Designing a minibinder against the Rus Holliday junction resolvase

Target, the Rus Holliday junction resolvase: MTNLRITTAQARKAGLGPRFGVKTKSGKRTTNPDPVPKVPAHLVEGQGFAPMNNELLWCEVLITPPTVNHYWIRGKNKTNRLSKRAIHFIDVMKRFIEPAGYLGRVRVRIEYAPPDAKVRDIDNIVKPCFDALSKAGLILDDSQVDELTVKRLPVFKGGKLVIQVEKLKV

Starting binder, a helical miniprotein of 77 residues: QNIYDRLVDEIFDKVAEILEKNLSDKAVKDYIKTLKKLLKAVKKSGDDSDSAKHLKRVTKNAIDILKWELAKRAAAQ

Predicted starting complex, target first:
Amino acid sequence: MTNLRITTAQARKAGLGPRFGVKTKSGKRTTNPDPVPKVPAHLVEGQGFAPMNNELLWCEVLITPPTVNHYWIRGKNKTNRLSKRAIHFIDVMKRFIEPAGYLGRVRVRIEYAPPDAKVRDIDNIVKPCFDALSKAGLILDDSQVDELTVKRLPVFKGGKLVIQVEKLKV
Amino acid sequence: QNIYDRLVDEIFDKVAEILEKNLSDKAVKDYIKTLKKLLKAVKKSGDDSDSAKHLKRVTKNAIDILKWELAKRAAAQ
């Protein structure tokens, strides 16, 4: 099990509200926080970097990832299906992720620049990112992830997502 | 260990065998057919347990990985 690591100091340095102990409004800010982006999936900008050493993936995509709370929608017969926002995200990420089919243990590093200064939980984008890694064929299943880091970057208009995946020696 | 969890482990093992030992295209295609039958059977069962959902995910992903492997092999010819 990999624990998300972020300190109060890291949150303050990243300029995150509510500035460490100040309560913010809750609940209502999540009324459909993940609209389908207007930019079609095939036009979302990004780039990959050539893997080095034990790297499987290093990409940077100009997108705001969806949050886990609205990624899956309860379908009929008690099944879950992907939201339209999730489908868009997967279609985008597949353009930047090679289907390596790696079966060993991995470390995942996620850096996320939110599109504005609104309050957001840093870990809400983790499960969507893991889902993209498996659906694009980089790994077979997210159970292969032993280490995870998530870092909030300064605000970037339109959002920015950086994902690095490395093989672990075990 | 329930049957679904054991099947997930078997899929990991077989995909690893195919890729690490570079088994023939026929072996890969045959296993894809097996996985498609498994996926169909699990979907028909109507089982919505976490284990069944996990098996469906792994099975779908394995099929895709093996198809990509065949495409990579064809490109290398």
């Amino acid at each position: 099990m990999t624990n998300l690591r972020i300190t109060t100091a890291q949150a303050r340095k990243a300029g995150l509200g509510p500035r460490f102990g100040v309560k913010t409004k809750s609940g209502k800010r999540t009324t459909n926080p993940d609209p389908v982006p207007k930019v079609p999936a095939h036009l979302v900008e990004g780039q990959g970097f050539a893997p080095m050493n034990n790297e499987l993936l290093w990409c940077e995509v100009l997108i705001t990832p969806p949050t886990v709370n609205h990624y899956w929608i309860r379908g009929k017969n008690k099944t879950n299906r992907l939201s339209k926002r999730a489908i868009h995200f997967i279609d985008v990420m597949k353009r930047f992720i090679e289907p390596a089919g790696y079966l060993g243990r991995v470390r995942v590093r996620i850096e996320y620049a939110p599109p504005d200064a609104k309050v957001r939980d840093i870990d809400n984008i983790v499960k969507p990112c893991f889902d993209a890694l498996s659906k694009a064929g980089l790994i077979l299943d997210d159970s292969q992830v032993d280490e995870l880091t998530v870092k909030r970057l300064p605000v970037f208009k339109g959002g920015k997502l950086v994902i690095q995946v490395e093989k672990l020696k075990v | 260990q329930n049957i679904y969890d054991r099947l997930v482990d078997e899929i990991f093992d077989k995909v690893a065998e195919i890729l690490e030992k570079n088994l023939s295209d026929k072996a890969v295609k045959d296993y894809i057919k097996t996985l498609k039958k498994l996926l169909k059977a699990v979907k028909k069962s109507g089982d919505d347990s976490d284990s069944a959902k996990h098996l469906k995910r792994v099975t779908k992903n394995a099929i895709d990985i093996l198809k990509w492997e065949l495409a990579k092999r064809a490109a290398a010819q």

The site combined a largely nonpolar patch of the target (P99, G101, L103, A136, G137 and L140), mostly in loops, with the polar residues S134, D141 and Q144. The starting binder met it with F12 and V15 from helix 1, and with H54, V58, N61, I65, W68 and K72 from helix 3. All structures and binding outcomes here were computed, not measured.

Engineered into the starting binder, the K72R edit tightened predicted binding. The lysine, on helix 3, had hydrogen bonded to the backbone of target P99, and the arginine did the same, while binder F12 lost its contact with target L103. Arginine offers more ways to donate a hydrogen bond, but the contacts themselves did not explain the gain. K72R was carried forward.

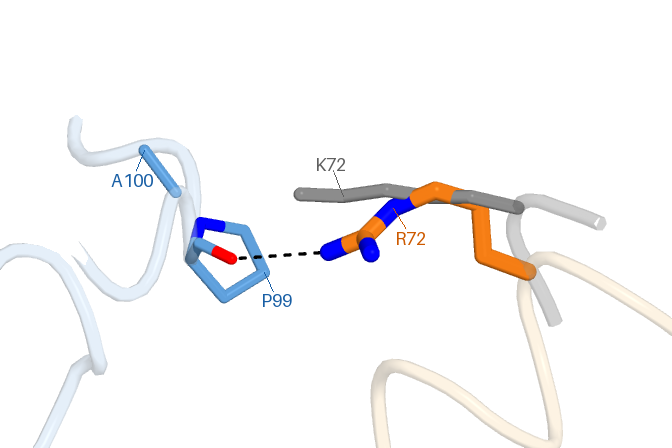
K72R beside target P99 and A100, with the old side chain in gray, the new one in orange and target residues in blue. These views use one predicted model apiece and draw its polar contacts as dashes; the description keeps to bonds found in a majority of the models.

In the design with L7Q and R57K, the modelled bond with the target was stronger than in the best design so far. Binder position 7, on helix 1, had no stable contact with the target before or after. On helix 3, R57 had formed a salt bridge with target D141, whereas K57 paired with both D141 and D142. Fuller use of this acidic patch was a plausible reason, although neither edit was tried alone. Both were kept.

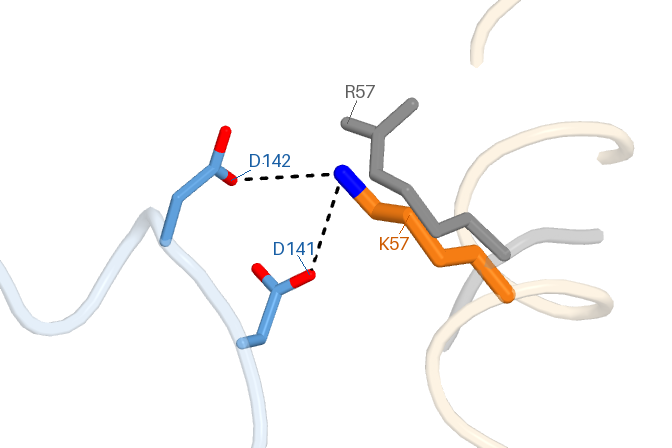
R57K with target D141 and D142.

L19D was classed as an edit that reduced predicted affinity. The leucine, on helix 1, had only grazed target G101 and L103, and the aspartate made no lasting contact. A charge may have been unwelcome beside this nonpolar surface, or the leucine may have helped hold the binder's helices together. The edit was dropped.

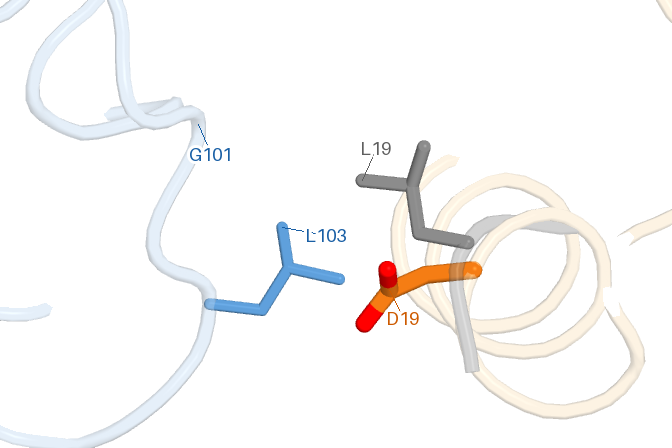
L19D near target G101 and L103.

The thing to know about A16H with W68V is that the pair greatly weakened the computed interaction. On helix 1, H16 rested against target L103, which the alanine had hardly reached. On helix 3, W68 had covered target P99, A136 and G137, but the much smaller valine met only P99. The lost coverage may have outweighed anything the histidine added, though their effects could not be separated. Neither edit was kept.

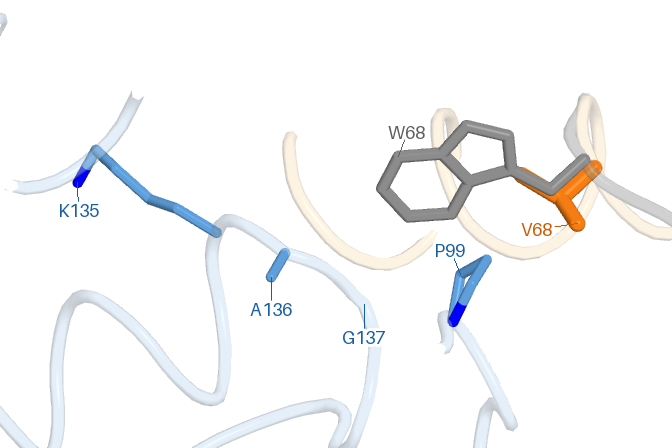
W68V with target P99, K135, A136 and G137.

K57R with W68R was predicted to be strongly unfavorable for binding. Arginine at binder position 57 kept the salt bridge to target D141 but gave up the one to D142. Arginine at 68 stayed against target P99 and left A136 and G137, suggesting that a flexible, charged chain was a poor substitute for a flat ring system. Both parts of helix 3 thus lost contacts, and the design was set aside.

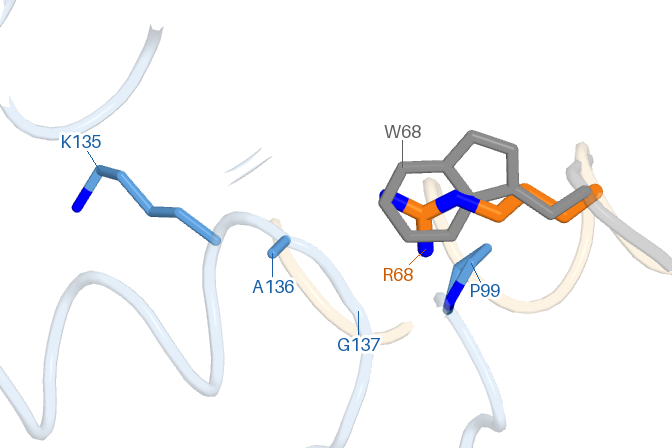
W68R beside target P99, K135, A136 and G137.

Built into the best design so far, I65Y and R72M loosened predicted binding considerably. I65, on helix 3, had lain against target G101 and L140, while the larger tyrosine touched G101 and G137. M72, whose side chain could not donate a hydrogen bond to the backbone of target P99, lay against target L16 instead. The binder shifted: its H54 gained a hydrogen bond to target S143, but V58 left target L140 and W68 left target A136 and G137. Either edit could have caused the move, and both were discarded.

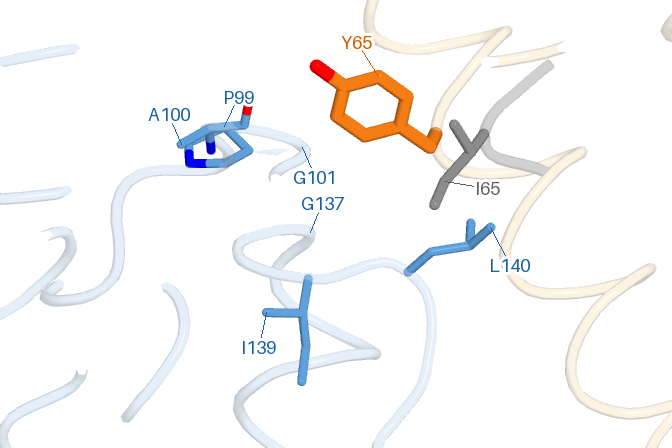
I65Y among target P99, A100, G101, G137, I139 and L140.

In the design with F12E and I65L, the bond with the target was expected to be far weaker than in the best design so far. F12, on helix 1, had sat against target L140, D141 and Q144, and I65 against target G101 and L140. The edited binder could not be placed reliably, so there were no new contacts to interpret. A glutamate near target D141 might have been repelled, and the differently branched leucine might have fitted poorly. Neither edit went forward.

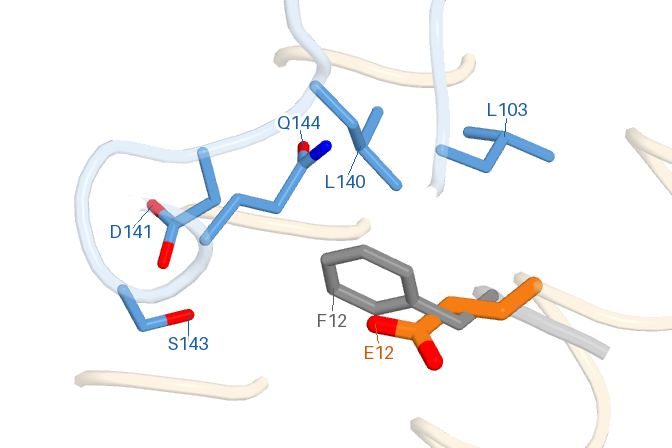
F12E with target L103, L140, D141, S143 and Q144.

V58F with A62I, both on helix 3, was classed as sharply lowering predicted affinity. F58 touched target L140 and D141 as the valine had, and I62 pressed on L140, which the alanine had only brushed. Contacts changed around them: binder V15 moved from target L103 to L140, and binder A16 and E20 settled against L103. Meanwhile binder K57 lost its salt bridge to target D141, and binder N61 its hydrogen bond to the backbone of target L140. The added bulk seemed to have crowded out polar contacts, and the pair was dropped.

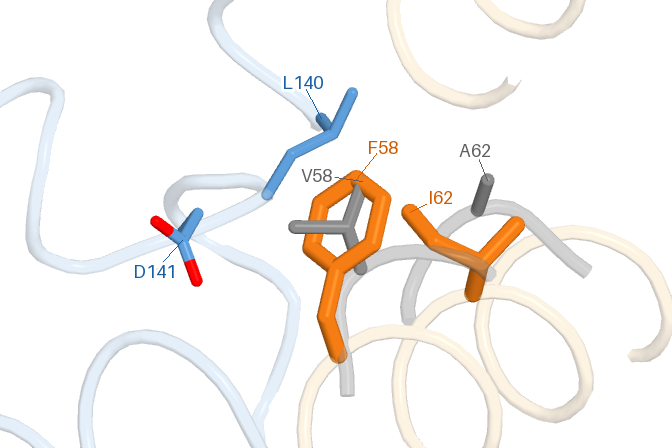
V58F and A62I next to target L140 and D141.

The main point about I65H with W68L is that together they weakened the modelled interaction a great deal. H65 lost target G101, but touched G137, I139 and L140 and hydrogen bonded to the backbones of S134 and I139. L68 merely skimmed target A136 and G137 and no longer reached P99. Binder H54 and N61 gained hydrogen bonds to target S143 and D141 respectively, while binder V58 left target L140. The new hydrogen bonds apparently did not repay the lost nonpolar contact, perhaps because polar groups must shed water to form them. Neither edit was retained.

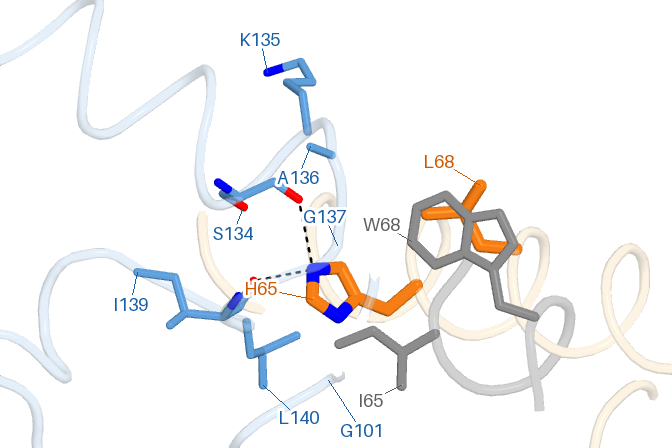
I65H and W68L with target G101, S134, K135, A136, G137, I139 and L140.

For binding to the target, I65V with W68I was computed to be highly unfavorable. Both edits kept a hydrophobic side chain but made it smaller. V65 held target L140 and lost G101, while I68 held target P99 and A136 and lost G137. Binder N61 gained a hydrogen bond to target D141. The result suggested that this patch needed size and shape as well as hydrophobicity, and the design was not pursued.

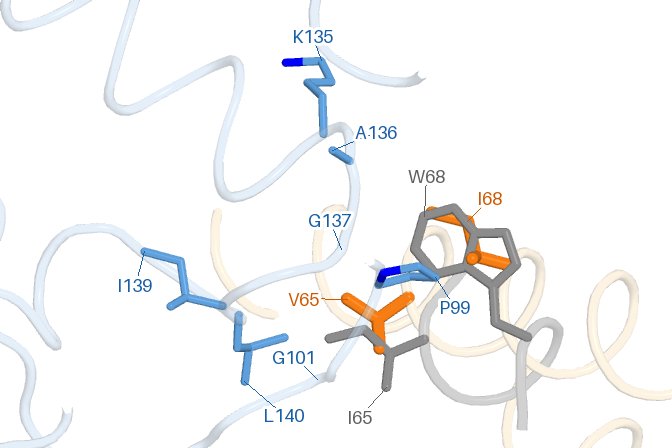
W68I and I65V with target P99, G101, K135, A136, G137, I139 and L140.

Introduced into the best design so far, F12H and E69D made predicted binding much looser. H12 still met target L140 and Q144, but not D141. Binder position 69, on helix 3, had no persistent target contact with either side chain. The smaller, more polar ring may have covered L140 less well, and aspartate, a poorer helix former than glutamate, may have unsettled helix 3. Both edits were left behind.

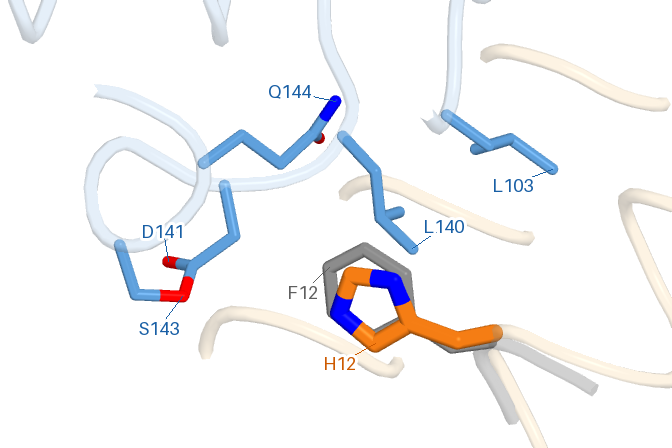
F12H beside target L103, L140, D141, S143 and Q144.

With L19N and W68F, the modelled hold on the target was much weaker than in the best design so far. N19 lost the leucine's light contact with target G101 and L103, as aspartate had earlier. F68 reached target P99 but not A136 or G137, so a single aromatic ring did not reproduce the tryptophan's footprint here. Each edit may have contributed, and neither was kept.

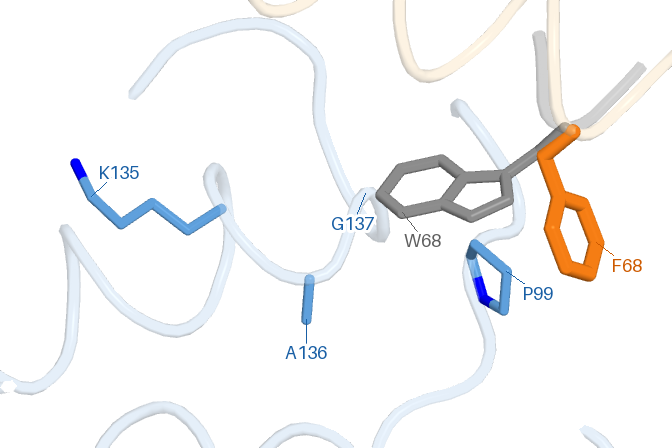
W68F with target P99, K135, A136 and G137.

A62V with E69L was classed as greatly reducing expected affinity. On helix 3, A62 had been in slight contact with target L140, and E69 had had no regular partner on the target. No dependable bound arrangement emerged for the new design, so contacts could not explain the result. Position 62 may have had little spare room, which would also fit the earlier design containing A62I, but neither enlargement was tried alone. The pair was discarded.

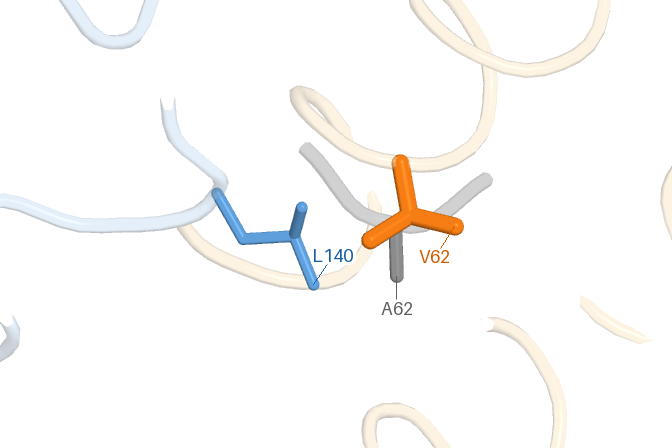
A62V beside target L140.

The thing to note about W68Y with R72K is that the combination markedly weakened the predicted interaction. Y68 kept the contacts with target P99, A136 and G137, and added hydrogen bonds to target K94 and the backbone of K135. K72 lost the backbone hydrogen bond to target P99 and scarcely touched that residue. Undoing K72R probably cost something, given its earlier effect alone, but the contacts did not clearly account for so large a drop. W68 and R72 stayed.

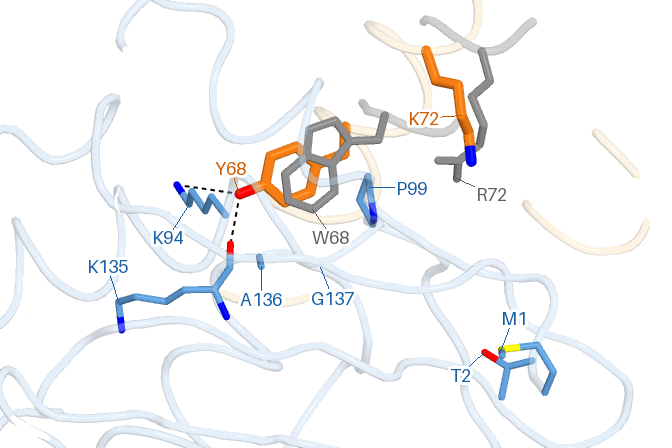
W68Y and R72K with target M1, T2, K94, P99, K135, A136 and G137.

V15M with Y31E was predicted to be favorable for binding. On helix 1, M15 lay against target L103 as the valine had, and position 31, on helix 2, made no sustained target contact in either form. Elsewhere, binder I65 gained target G137, and binder N61 stopped resting on target L140 while keeping its hydrogen bond to that backbone. The longer, more flexible methionine may have fitted L103 better, but an indirect effect of E31 was also possible. Both edits were carried forward.

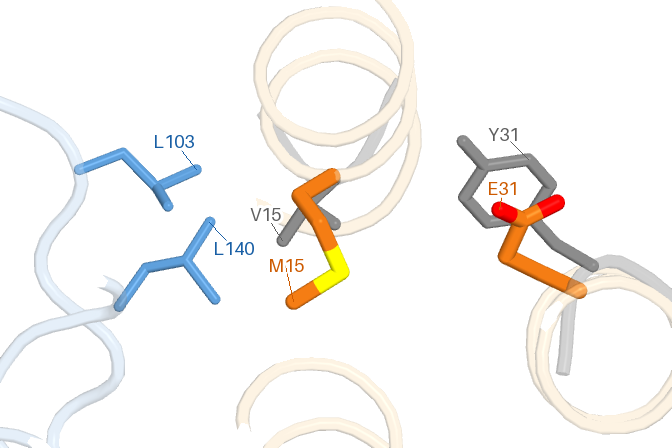
V15M and Y31E, shown with target L103 and L140.

Engineered into the best design so far, K57A and V58N greatly loosened computed binding. In that design K57 had formed a salt bridge with target D142, and V58 had sat against target L140 and D141. After the edits the binder lay differently, with A57 against target R95 and F96, and N58 against F96. Binder F12 also lost target D141, and binder I65 lost target G137. Removing a charge and a nonpolar contact together seemed to have unseated this part of helix 3, and the edits were dropped.

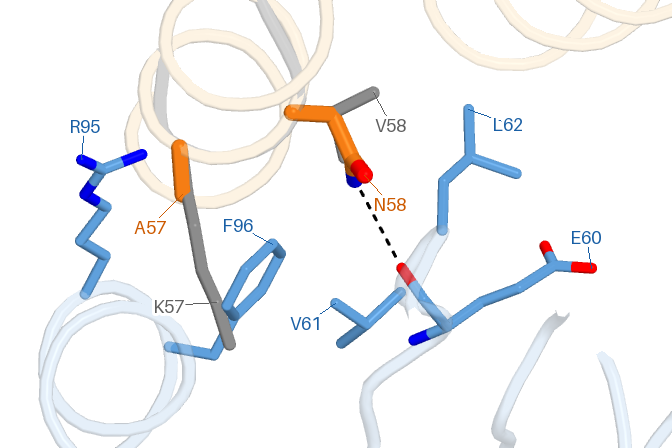
V58N and K57A with target E60, V61, L62, R95 and F96, the old binder superimposed on the new pose.

In the R72Y design, the predicted bond with the target was weaker than in the best design so far. The tyrosine leaned on target P99 but did not make the arginine's hydrogen bond to its backbone. That loss probably mattered, although it could not be the whole reason for the preference for arginine, since the starting lysine had made the bond too. R72 was retained.

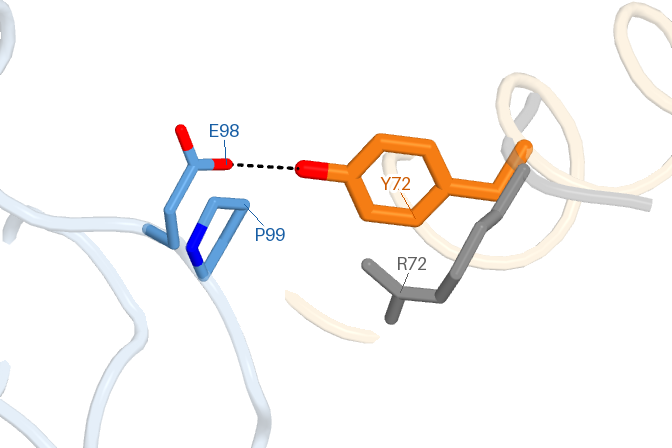
R72Y next to target E98 and P99.

D48Q with N61E was classed as strongly reducing modelled affinity. D48, in a binder loop, had just reached target K78, and the glutamine found no steady partner. E61 stayed against target S134 but lost the hydrogen bond to the backbone of L140, and binder K57 lost its salt bridge to target D142. Unlike asparagine, a charged glutamate side chain cannot donate a hydrogen bond, and it may have been repelled by the nearby target aspartates. The edits were not tried separately, and neither was kept.

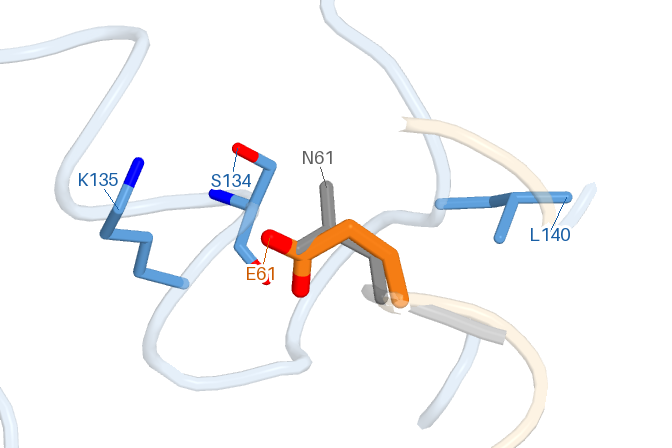
N61E with target S134, K135 and L140.

The best design overall carried L7Q, V15M, Y31E, R57K and K72R. It was predicted to bind far better than the starting binder, and its interface was modelled with confidence.

Its sequence: QNIYDRQVDEIFDKMAEILEKNLSDKAVKDEIKTLKKLLKAVKKSGDDSDSAKHLKKVTKNAIDILKWELARRAAAQ

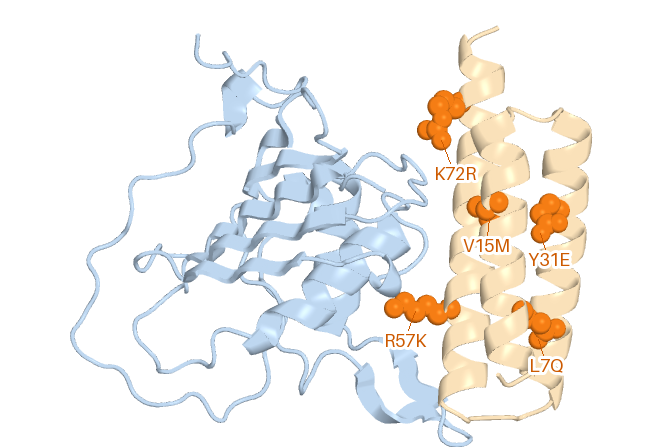
The whole final complex, with the target in pale blue, the binder in pale orange and the side chains that differ from the start as orange spheres.

The predictions favored a binder that covered the target's nonpolar patch with closely fitted hydrophobic side chains. On helix 3, that meant a broad tryptophan at 68 over target P99, A136 and G137, an isoleucine at 65 across target G101, G137 and L140, and a compact valine at 58 against target L140 and D141, with a small alanine at 62. On helix 1, it meant phenylalanine at 12 by target L140, D141 and Q144, methionine at 15 on target L103, and leucine at 19 at the edge. The favored polar residues were H54 and K57 facing the target's acidic D141 and D142, and N61 and R72 hydrogen bonding to the target backbone at L140 and P99.

The predictions went against designs that replaced W68 or I65, added bulk at 58 and 62, put acidic side chains at 12, 19 or 61, or stripped the charge from 57 along with the valine at 58. Most of that evidence came from paired edits, and only positions 19 and 72 were changed alone. Across the designs, extra hydrogen bonds did not rescue predicted binding when established contacts were lost.